The target was a putative metallo-hydrolase from Eubacteriales.

Target sequence: MIIKTITGGIFDSISYLICEGDKAAVIDLGVKSEKILAAAAEMKVSIEKIIMTHGHIDHIVELDHILEKTNAKAYIHVDDEPALTDAKLNVSAFTFSHQTINSRCELLRDGSVLKVGSLELKVIHTPGHSPGSICILAGSSLFSGDTLFCNGYGTVELPNGDFEEIYRSITDILFNLPEDTTVYPGHGSSTSIEQEKRTNPIRHAVEW

Starting nanobody, numbered sequentially along the chain: EVQLVESGGGLVQAGGSLRLSCVASGINSRLGGAAWYRQPPGNERDWVATISRKQMKYADSVKGRFTVSRDNAKNTLYLQMNSLEPEDTATYYCWDFRRPIWGQGTLVTVSS

Modelled complex:
């Protein structure tokens, strides 16, 4: 498995190209489709799956465009599907863009498993930043979207954000993963479960 | 957009006192659960104190010397620091658990 980090998306969002043999998956679509396609061509891989960690515009904006140029299937958690067609839920309404997505996605749930070649991608439902926020576990690598960051976590001030949910998602679910798990977030630097268990400010939250 | 701005730092002699403020500004700028952190020169950020609607908690190194409080009418978080020691020298940051963004902080220097 080879992971290509593709930066420069809307709001400095990050897309990931996960390569296994001659096949690949893309995690999140805030980066221009041409950069993702160029990375796939350089790696000599075919994009089979596109997985959005949540339904905010900086992670979904390029979906219609990239699906026109690939034979990939697109995936989102069932609880964030409404954001594809609702500019308030995907927060594009707050940027005066009012963007929606026309393409259909296959719906994920907690425990869904996707394959890229011989690689298994396990879906972990981690609500709080949005209702349908997920992390993707591939071997010892976690693609955390906007749930867990290096020394931080996703805001809960956007529509349908919930602090108690993100707190449980991080402390009861993600912090129980193997400590040597590498975390690849939707924004900012990579980290590990060990590091965030030691340093993350979520640790010092008290009863709300 | 709501911002958190720390202030009240400065130079103080050991044994002295200082009061830090953190102001939430902007429309709908209500504070929720919040915390103070500090970053000593050349070191990682350390937790100092947390306040919520129900309770306050303190790091062992500051218990009995520091008090966290807030004024909801002013959307302001305070840190009262008494009996300051040179080891309290750091840049102090506030943190709103709903708005997980680090600001610039305010520098406190405690001289012997």
């Amino acid at each position: 498995m080879i992971i290509k980090t593709i930066t420069g998306g809307i709001f400095d969002s990050i897309s990931y190209l996960i390569c296994e043999g001659d096949k690949a998956a893309v995690i999140d679509l805030g980066v221009k489709s041409e950069k993702i396609l160029a990375a796939a061509a350089e790696m000599k891989v075919s994009i089979e799956k596109i997985i959005m960690t949540h339904g905010h515009i900086d992670h979904i904006v390029e979906l219609d465009h990239i699906l026109e140029k690939t034979n990939a299937k697109a995936y989102i958690h069932v609880d964030d599907e409404p954001a594809l067609t609702d500019a308030k839920l995907n927060v594009s309404a707050f940027t005066f863009s009012h963007q929606t997505i026309n393409s259909r996605c296959e719906l994920l749930r907690d425990g869904s498993v996707l394959k890229v070649g011989s690689l298994e991608l396990k879906v972990i439902h981690t609500p709080g930043h949005s209702p349908g926020s997920i992390c993707i576990l591939a071997g010892s690598s976690l693609f955390s979207g906007d749930t867990l960051f290096c020394n931080g976590y996703g805001t809960v001030e956007l529509p349908n954000g919930d602090f108690e949910e993100i707190y449980r998602s991080i402390t009861d679910i993600l912090f129980n993963l193997p400590e040597d798990t590498t975390v690849y977030p939707g924004h900012g630097s990579s980290t590990s479960i060990e590091q965030e268990k030691r340093t993350n400010p979520i640790r010092h939250a008290v009863e709300w | 957009e709501v911002q958190l701005v720390e202030s009240g730092g400065g130079l103080v002699q050991a044994g002295g006192s200082l009061r830090l403020s953190c102001v939430a500004s902007g429309i709908n700028s209500r504070l929720g659960g919040a915390a103070w952190y500090r970053q000593p020169p050349g070191n990682e950020r350390d937790w100092v104190a947390t306040i919520s609607r129900k309770q306050m908690k303190y790091a062992d190194s500051v218990k009995g010397r520091f008090t966290v409080s807030r004024d909801n009418a002013k959307n302001t978080l305070y840190l009262q620091m008494n009996s300051l020691e040179p080891e309290d020298t750091a840049t102090y940051y506030c943190w709103d658990f709903r708005r997980p963004i680090w600001g610039q902080g305010t520098l406190v220097t405690v001289s012997s």

Nothing was measured experimentally; all structures and effects on binding are computational predictions.

Variant Gly32Thr/Ser52Asn behaved in the model as a poorer binder than the starting design. Gly32 in CDR1 had only grazed target Trp208, while Ser52 in CDR2 had rested on target Val206. The larger side chains may have crowded this region, but no reliable pose was obtained.

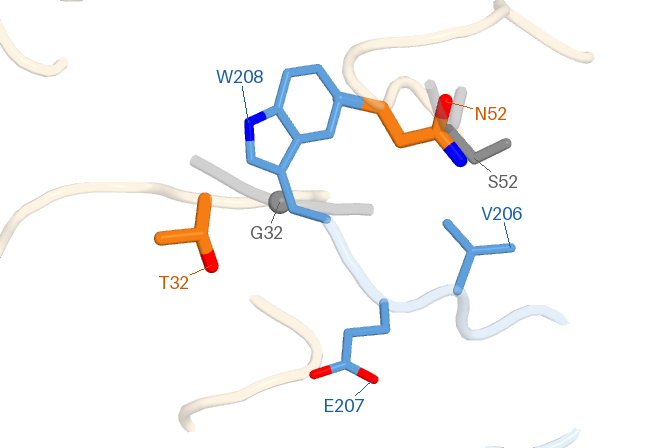
Ser52Asn and Gly32Thr near target Val206, Glu207 and Trp208, with old side chains gray, new ones orange and target residues blue. Dashes in these pictures mark polar contacts in a single prediction; the text follows the consensus of the predictions, so the two can differ.

Introducing Thr50Arg/Lys54Val into CDR2 gave essentially no shift in predicted binding. Like threonine, Arg50 hydrogen-bonded to the backbone of target His204 and lay against Val206, and position 54 made no lasting contact with either side chain. The starting sequence remained the working design.

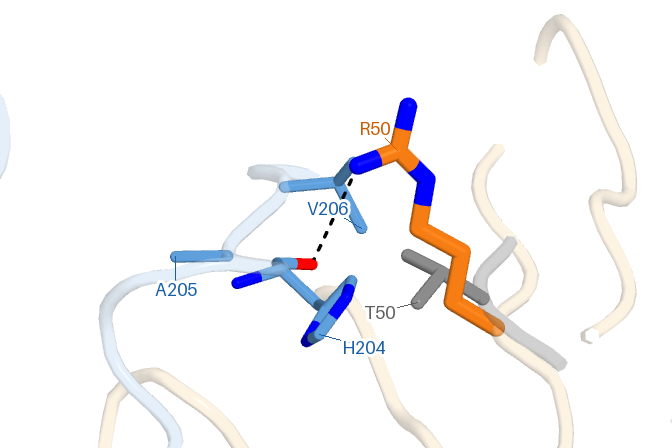
Thr50Arg beside target His204, Ala205 and Val206.

The predicted affinity of the CDR3 variant Arg98Lys/Pro100Asn fell far behind that of the working design. Arg98 had only brushed target residues 155–157, whereas Pro100 had packed against target Tyr153 and Thr155. Polar asparagine may have suited the tyrosine ring poorly, although the pose was too uncertain to tell.

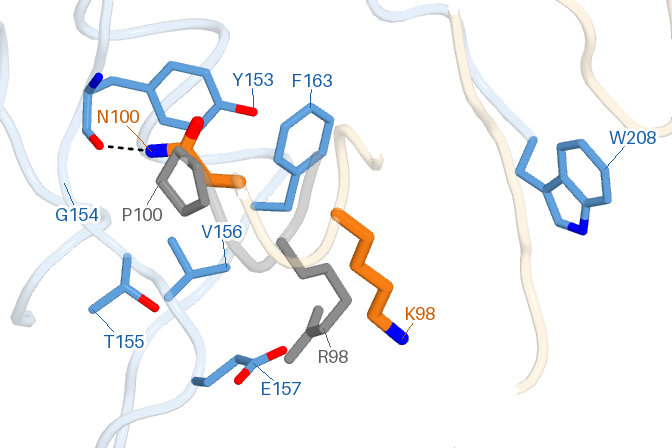
Arg98Lys and Pro100Asn with the target loop from Tyr153 to Glu157.

Carrying Phe97Leu/Arg99Leu/Pro100Ile, the binder was predicted to attach much less firmly, with no dependable pose. Phe97 had packed against target Phe163, His204 and Ala205 while its backbone hydrogen-bonded to Tyr153, and Arg99 had formed a salt bridge with target Glu157. The aromatic ring, the charge and the proline were removed together, so their contributions could not be separated.

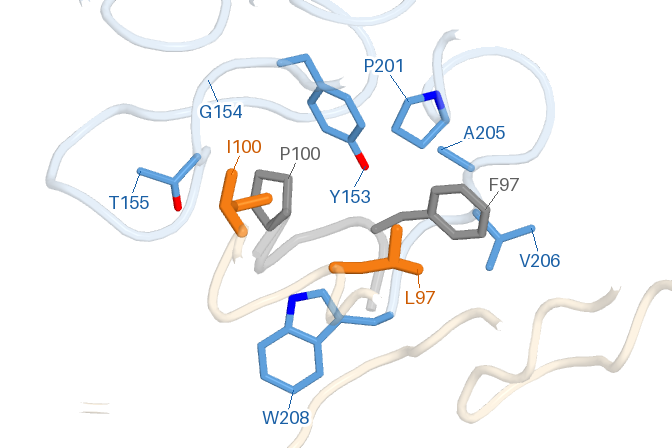
Phe97Leu and Pro100Ile near target Tyr153, Thr155 and Ala205.

Under Gly32Ile/Trp95Met/Arg98Trp, modelled binding was much worse and the binder could not be placed reliably. Trp95 in CDR3 had lain against target Tyr153 and Pro201, a surface that flexible methionine would probably cover less well. Added bulk at the lightly touching positions 32 and 98 may also have contributed.

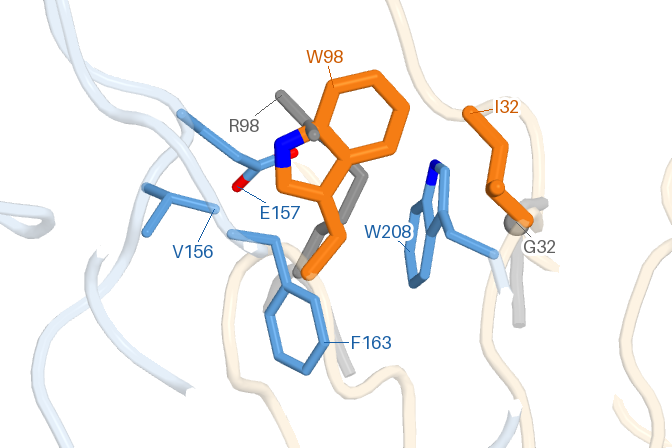
Arg98Trp and Gly32Ile, laid onto the working design's pose, near target Val156, Glu157, Phe163 and Trp208.

The Trp95Asp/Arg98Thr variant was expected to bind far more weakly than the working design. Its pose was unresolved, but a carboxylate would be a poor substitute for tryptophan against the rings of target Tyr153 and Pro201. The variant also lost a positive charge near target Glu157.

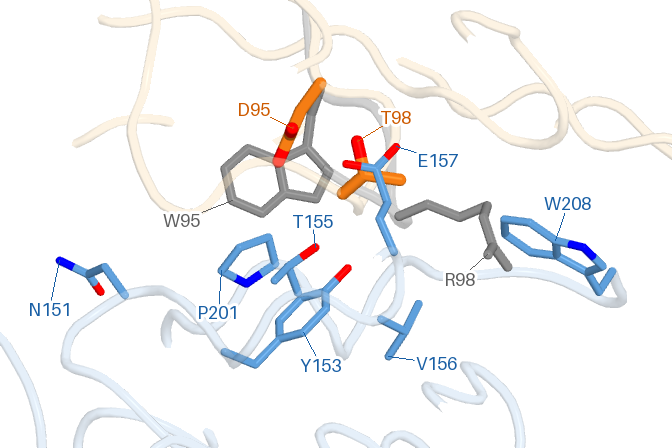
Arg98Thr and Trp95Asp, laid onto the working design's pose, near target Tyr153, Glu157 and Pro201.

Variant Lys54Asn/Lys57Ile/Arg98Tyr behaved as a severely compromised binder in the prediction, again lacking a credible pose. Neither CDR2 lysine had contacted the target consistently and Arg98 had scarcely reached it, so the earlier contacts did not explain the loss.

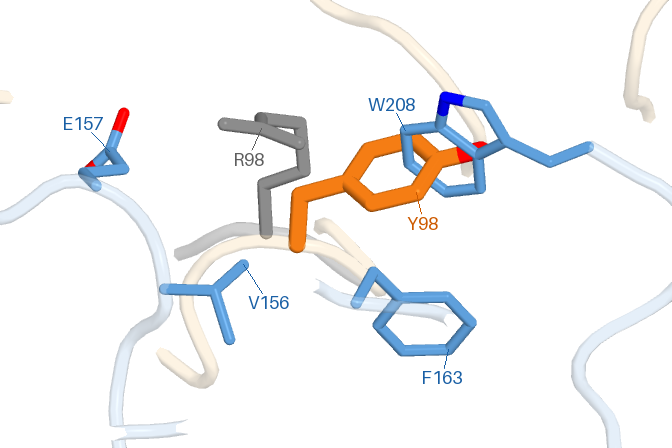
Arg98Tyr, laid onto the working design's pose, near target Val156, Glu157, Phe163 and Trp208.

Introducing Gly33Leu/Arg53Phe/Pro100Ala produced a large improvement in predicted binding, and this variant became the working design. Where Gly33 in CDR1 had just reached target Trp208, leucine packed against both Trp208 and Phe163, plausibly filling a hydrophobic gap. Position 53 in CDR2 still had no stable contact, and Ala100 kept the packing on target Tyr153 but not Thr155.

Neighbouring contacts also changed. Binder Lys54 now lay against target Trp208 and hydrogen-bonded to its backbone, Arg98 made a main-chain hydrogen bond with target Val156, and Arg99 lost its salt bridge with Glu157. Leu33 offered the most direct explanation for the gain, but it was not tested alone.

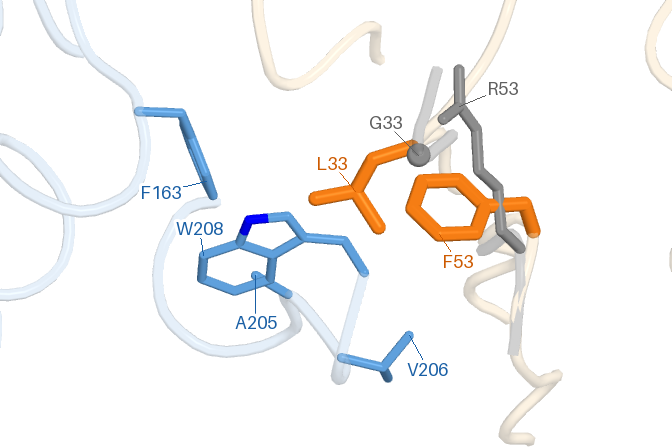
Gly33Leu and Arg53Phe with target Phe163, Ala205, Val206 and Trp208.

The computed affinity of Phe97Arg/Arg99Asn came out far below that of the new working design, and no pose was well supported. Arginine would bring a charge into the largely nonpolar site that Phe97 had occupied by target Phe163, His204 and Ala205. The fate of Arg99's contacts, a backbone hydrogen bond to target Thr155 and packing on Glu157, was unknown.

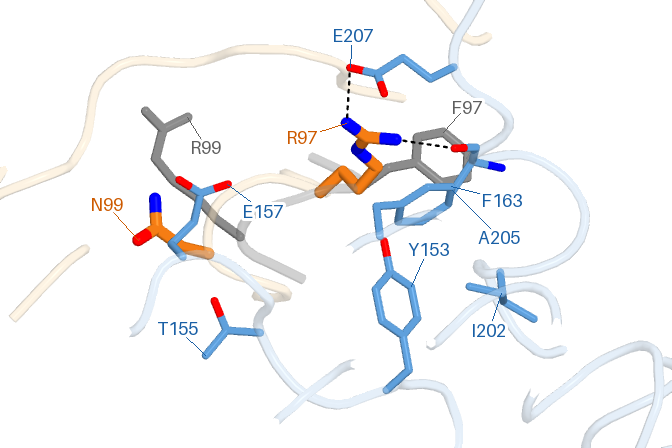
Phe97Arg and Arg99Asn near target Tyr153, Thr155, Glu157 and Phe163.

With Gln55Thr/Phe97Ser, the binder was modelled as attaching far less firmly and had no trustworthy pose. Small, polar serine would probably leave the phenylalanine site largely empty. Gln55 in CDR2 had rested on target Val206, so its replacement could have added to the loss.

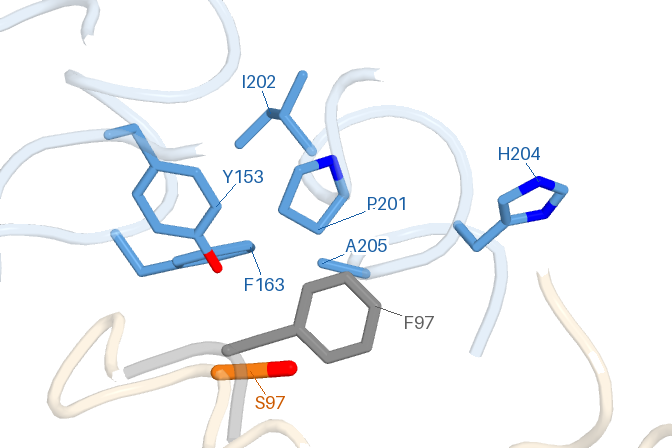
Phe97Ser among target Tyr153, Phe163, His204 and Ala205.

Under Leu33Phe/Lys54Arg/Arg98Phe, predicted binding was much worse, and the binder sat differently on the target. In the working design, Lys54 had formed a salt bridge with target Glu207 and Arg98 one with target Glu157. Arg54 made no persistent contact, Phe98 moved to target Phe11, Leu158 and His187, and Phe33 left Phe163 and Trp208 for Thr155 and Glu157. These new contacts apparently did not make up for the old ones.

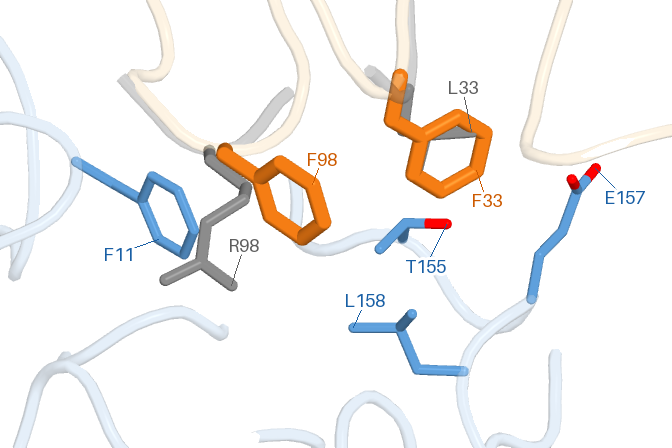
Arg98Phe and Leu33Phe near target Phe11, Thr155, Glu157 and Leu158, with the working design laid onto the variant's pose.

The Leu33Ala/Arg98Pro variant was expected to bind more weakly than the working design. Ala33 still touched target Trp208 but no longer reached Phe163. Pro98 preserved the backbone hydrogen bonds to target Thr155 and Val156 but could not form the salt bridge with Glu157. Binder Pro98 and Phe97 gained packing on Trp208, while Lys54 lost its hydrogen bond to that residue.

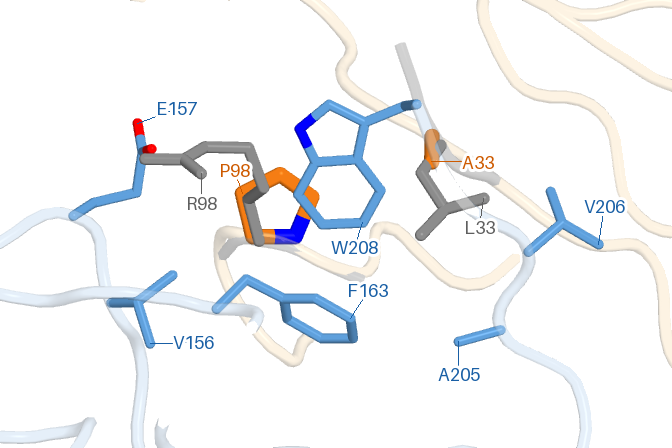
Arg98Pro and Leu33Ala near target Val156, Glu157, Phe163 and Trp208.

Variant Leu33Glu/Lys57Gly/Arg98Lys behaved in the model as a much poorer binder. Glu33 lost the packing on target Phe163 and Trp208, consistent with a charge being ill suited to that aromatic surface. Gly57 gave up Lys57's contact with target Val206, and Lys98, although positive, did not reproduce the salt bridge with Glu157. Binder Ser52 and Lys54 also lost contacts with target Glu207 and Trp208, while framework Tyr37 gained a hydrogen bond to His204.

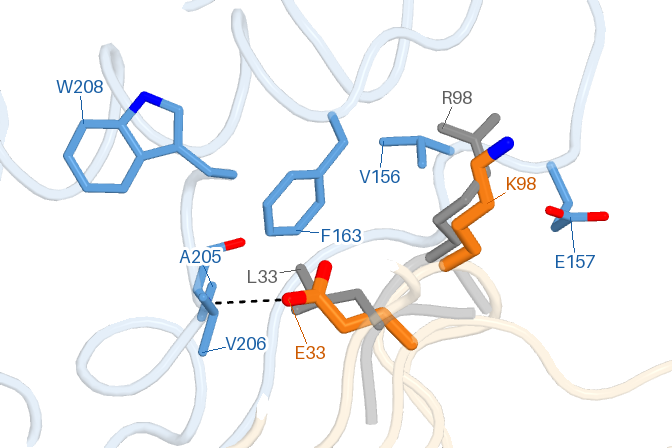
Arg98Lys and Leu33Glu near target Glu157, Phe163, Ala205 and Trp208.

Introducing Phe97Ile/Ala100Ser caused a steep decline in predicted binding and left the pose undetermined. Branched isoleucine probably could not match the flat ring of Phe97 against target Phe163 and His204, suggesting that hydrophobicity alone was insufficient. Serine also added a hydroxyl where Ala100 had met target Tyr153.

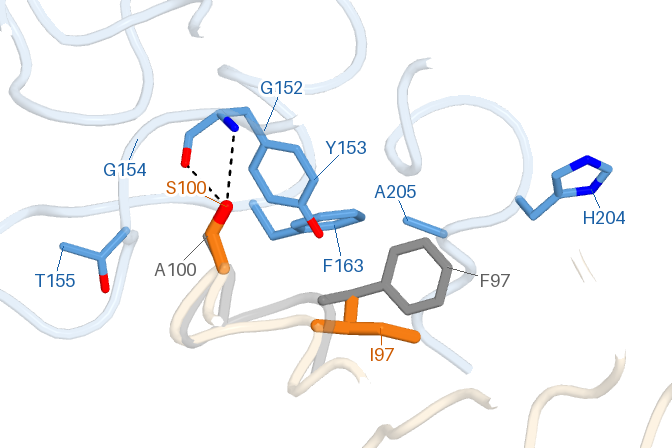
Phe97Ile and Ala100Ser near target Tyr153, Phe163, His204 and Ala205.

The predicted affinity of Leu33Phe/Lys57Glu came out behind that of the working design. Phe33 retained target Phe163 and Trp208 and also reached Ala205, and Glu57 still lay on Val206, but binder Ser52 lost its packing on Trp208. The larger ring may have displaced that tryptophan, or the charge reversal may have been unfavorable near target Glu207.

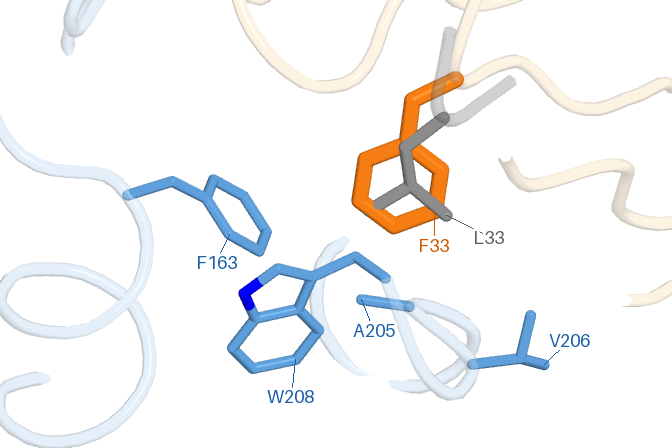
Leu33Phe among target Phe163, Ala205, Val206 and Trp208.

Carrying Ser52Thr/Arg99Tyr, the binder was predicted to hold the target much less firmly. Tyr99 kept the contacts with target Thr155 and Glu157. Thr52 still touched target Trp208 but lost serine's hydrogen bond to the Glu207 backbone, and binder Lys54 lost both its Glu207 salt bridge and its hydrogen bond to Trp208. The extra methyl group may have disturbed this end of the interface, despite a new hydrogen bond from binder Tyr37 to target His204.

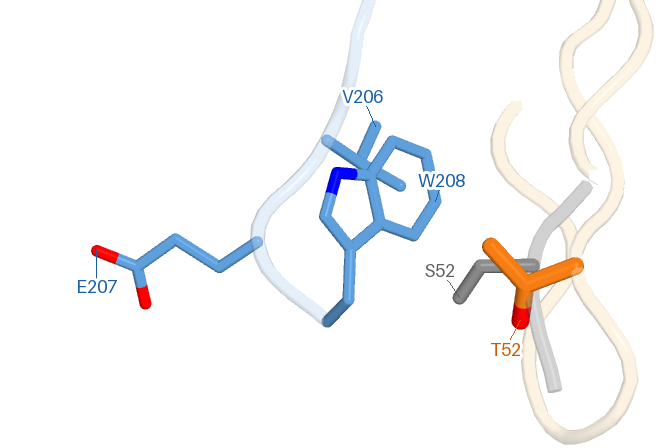
Ser52Thr beside target Val206, Glu207 and Trp208.

Under Ser52Tyr/Arg99Asn/Ala100Phe, computed binding was far worse and no convincing pose emerged. Large rings replaced small side chains that had fitted against target Trp208 and Tyr153, so crowding was plausible. The contribution of Asn99 could not be separated.

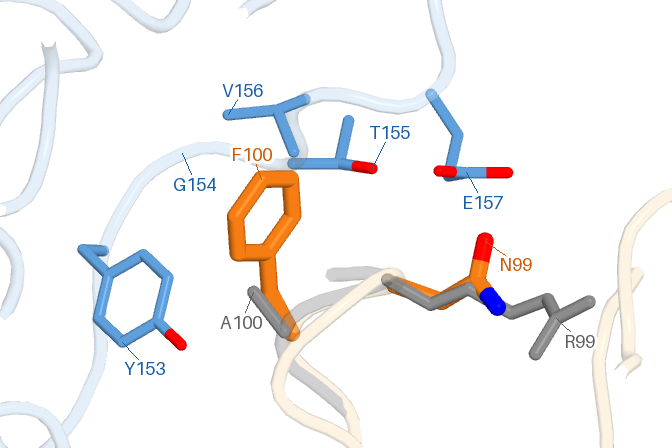
Ala100Phe and Arg99Asn, laid onto the working design's pose, along the target loop from Tyr153 to Glu157.

The Arg30Asn/Arg99Leu variant was expected to bind more tightly than the working design, and it was carried forward. Position 30 in CDR1 made no sustained contact before or after. Leu99 kept the backbone hydrogen bond to target Thr155 and the packing on Glu157. With Arg98 supplying the salt bridge, the charge at position 99 appeared dispensable, although the unchanged contacts did not explain the gain.

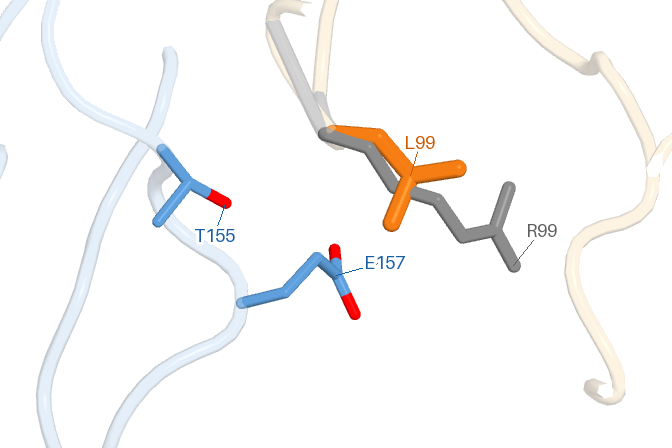
Arg99Leu beside target Thr155 and Glu157.

This variant was the best overall. It carried Arg30Asn/Gly33Leu/Arg53Phe/Arg99Leu/Pro100Ala, had a confidently modelled interface, and was predicted to bind far better than the starting design.

Final sequence: EVQLVESGGGLVQAGGSLRLSCVASGINSNLGLAAWYRQPPGNERDWVATISFKQMKYADSVKGRFTVSRDNAKNTLYLQMNSLEPEDTATYYCWDFRLAIWGQGTLVTVSS

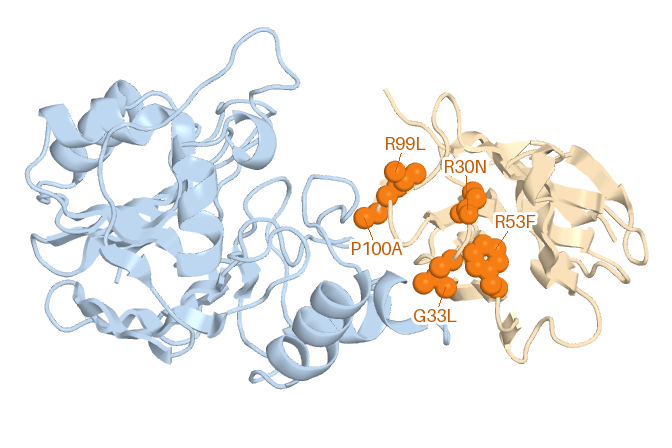
The final complex, with the target pale blue, the binder pale orange and side chains differing from the start shown as orange spheres.

The predictions favored a binder with a hydrophobic core: Trp95 on target Tyr153 and Pro201, Phe97 against target Phe163, His204 and Ala205, and a medium-sized aliphatic Leu33 against target Phe163 and Trp208. Beside this core, they favored arginine at 98 for target Glu157, backbone hydrogen bonds from CDR3 to the target's 153–156 loop, and a compact nonpolar residue at 100. Position 99 accepted leucine. In CDR2, small Ser52 and positive Lys54 suited target Glu207 and Trp208, while Thr50, Gln55 and Lys57 lay against Val206. The framework contacts were never varied: binder Tyr37 and Trp102 on target Pro201, Trp47 on His204, and Glu44 paired with Arg198.

The predictions argued against losing the aromatic rings at 95 and 97, replacing Arg98, enlarging Ser52, putting a polar or bulky residue at 100, or exchanging Leu33 for a smaller, aromatic or acidic residue. Because every variant combined mutations, these preferences remain inferences about the individual positions.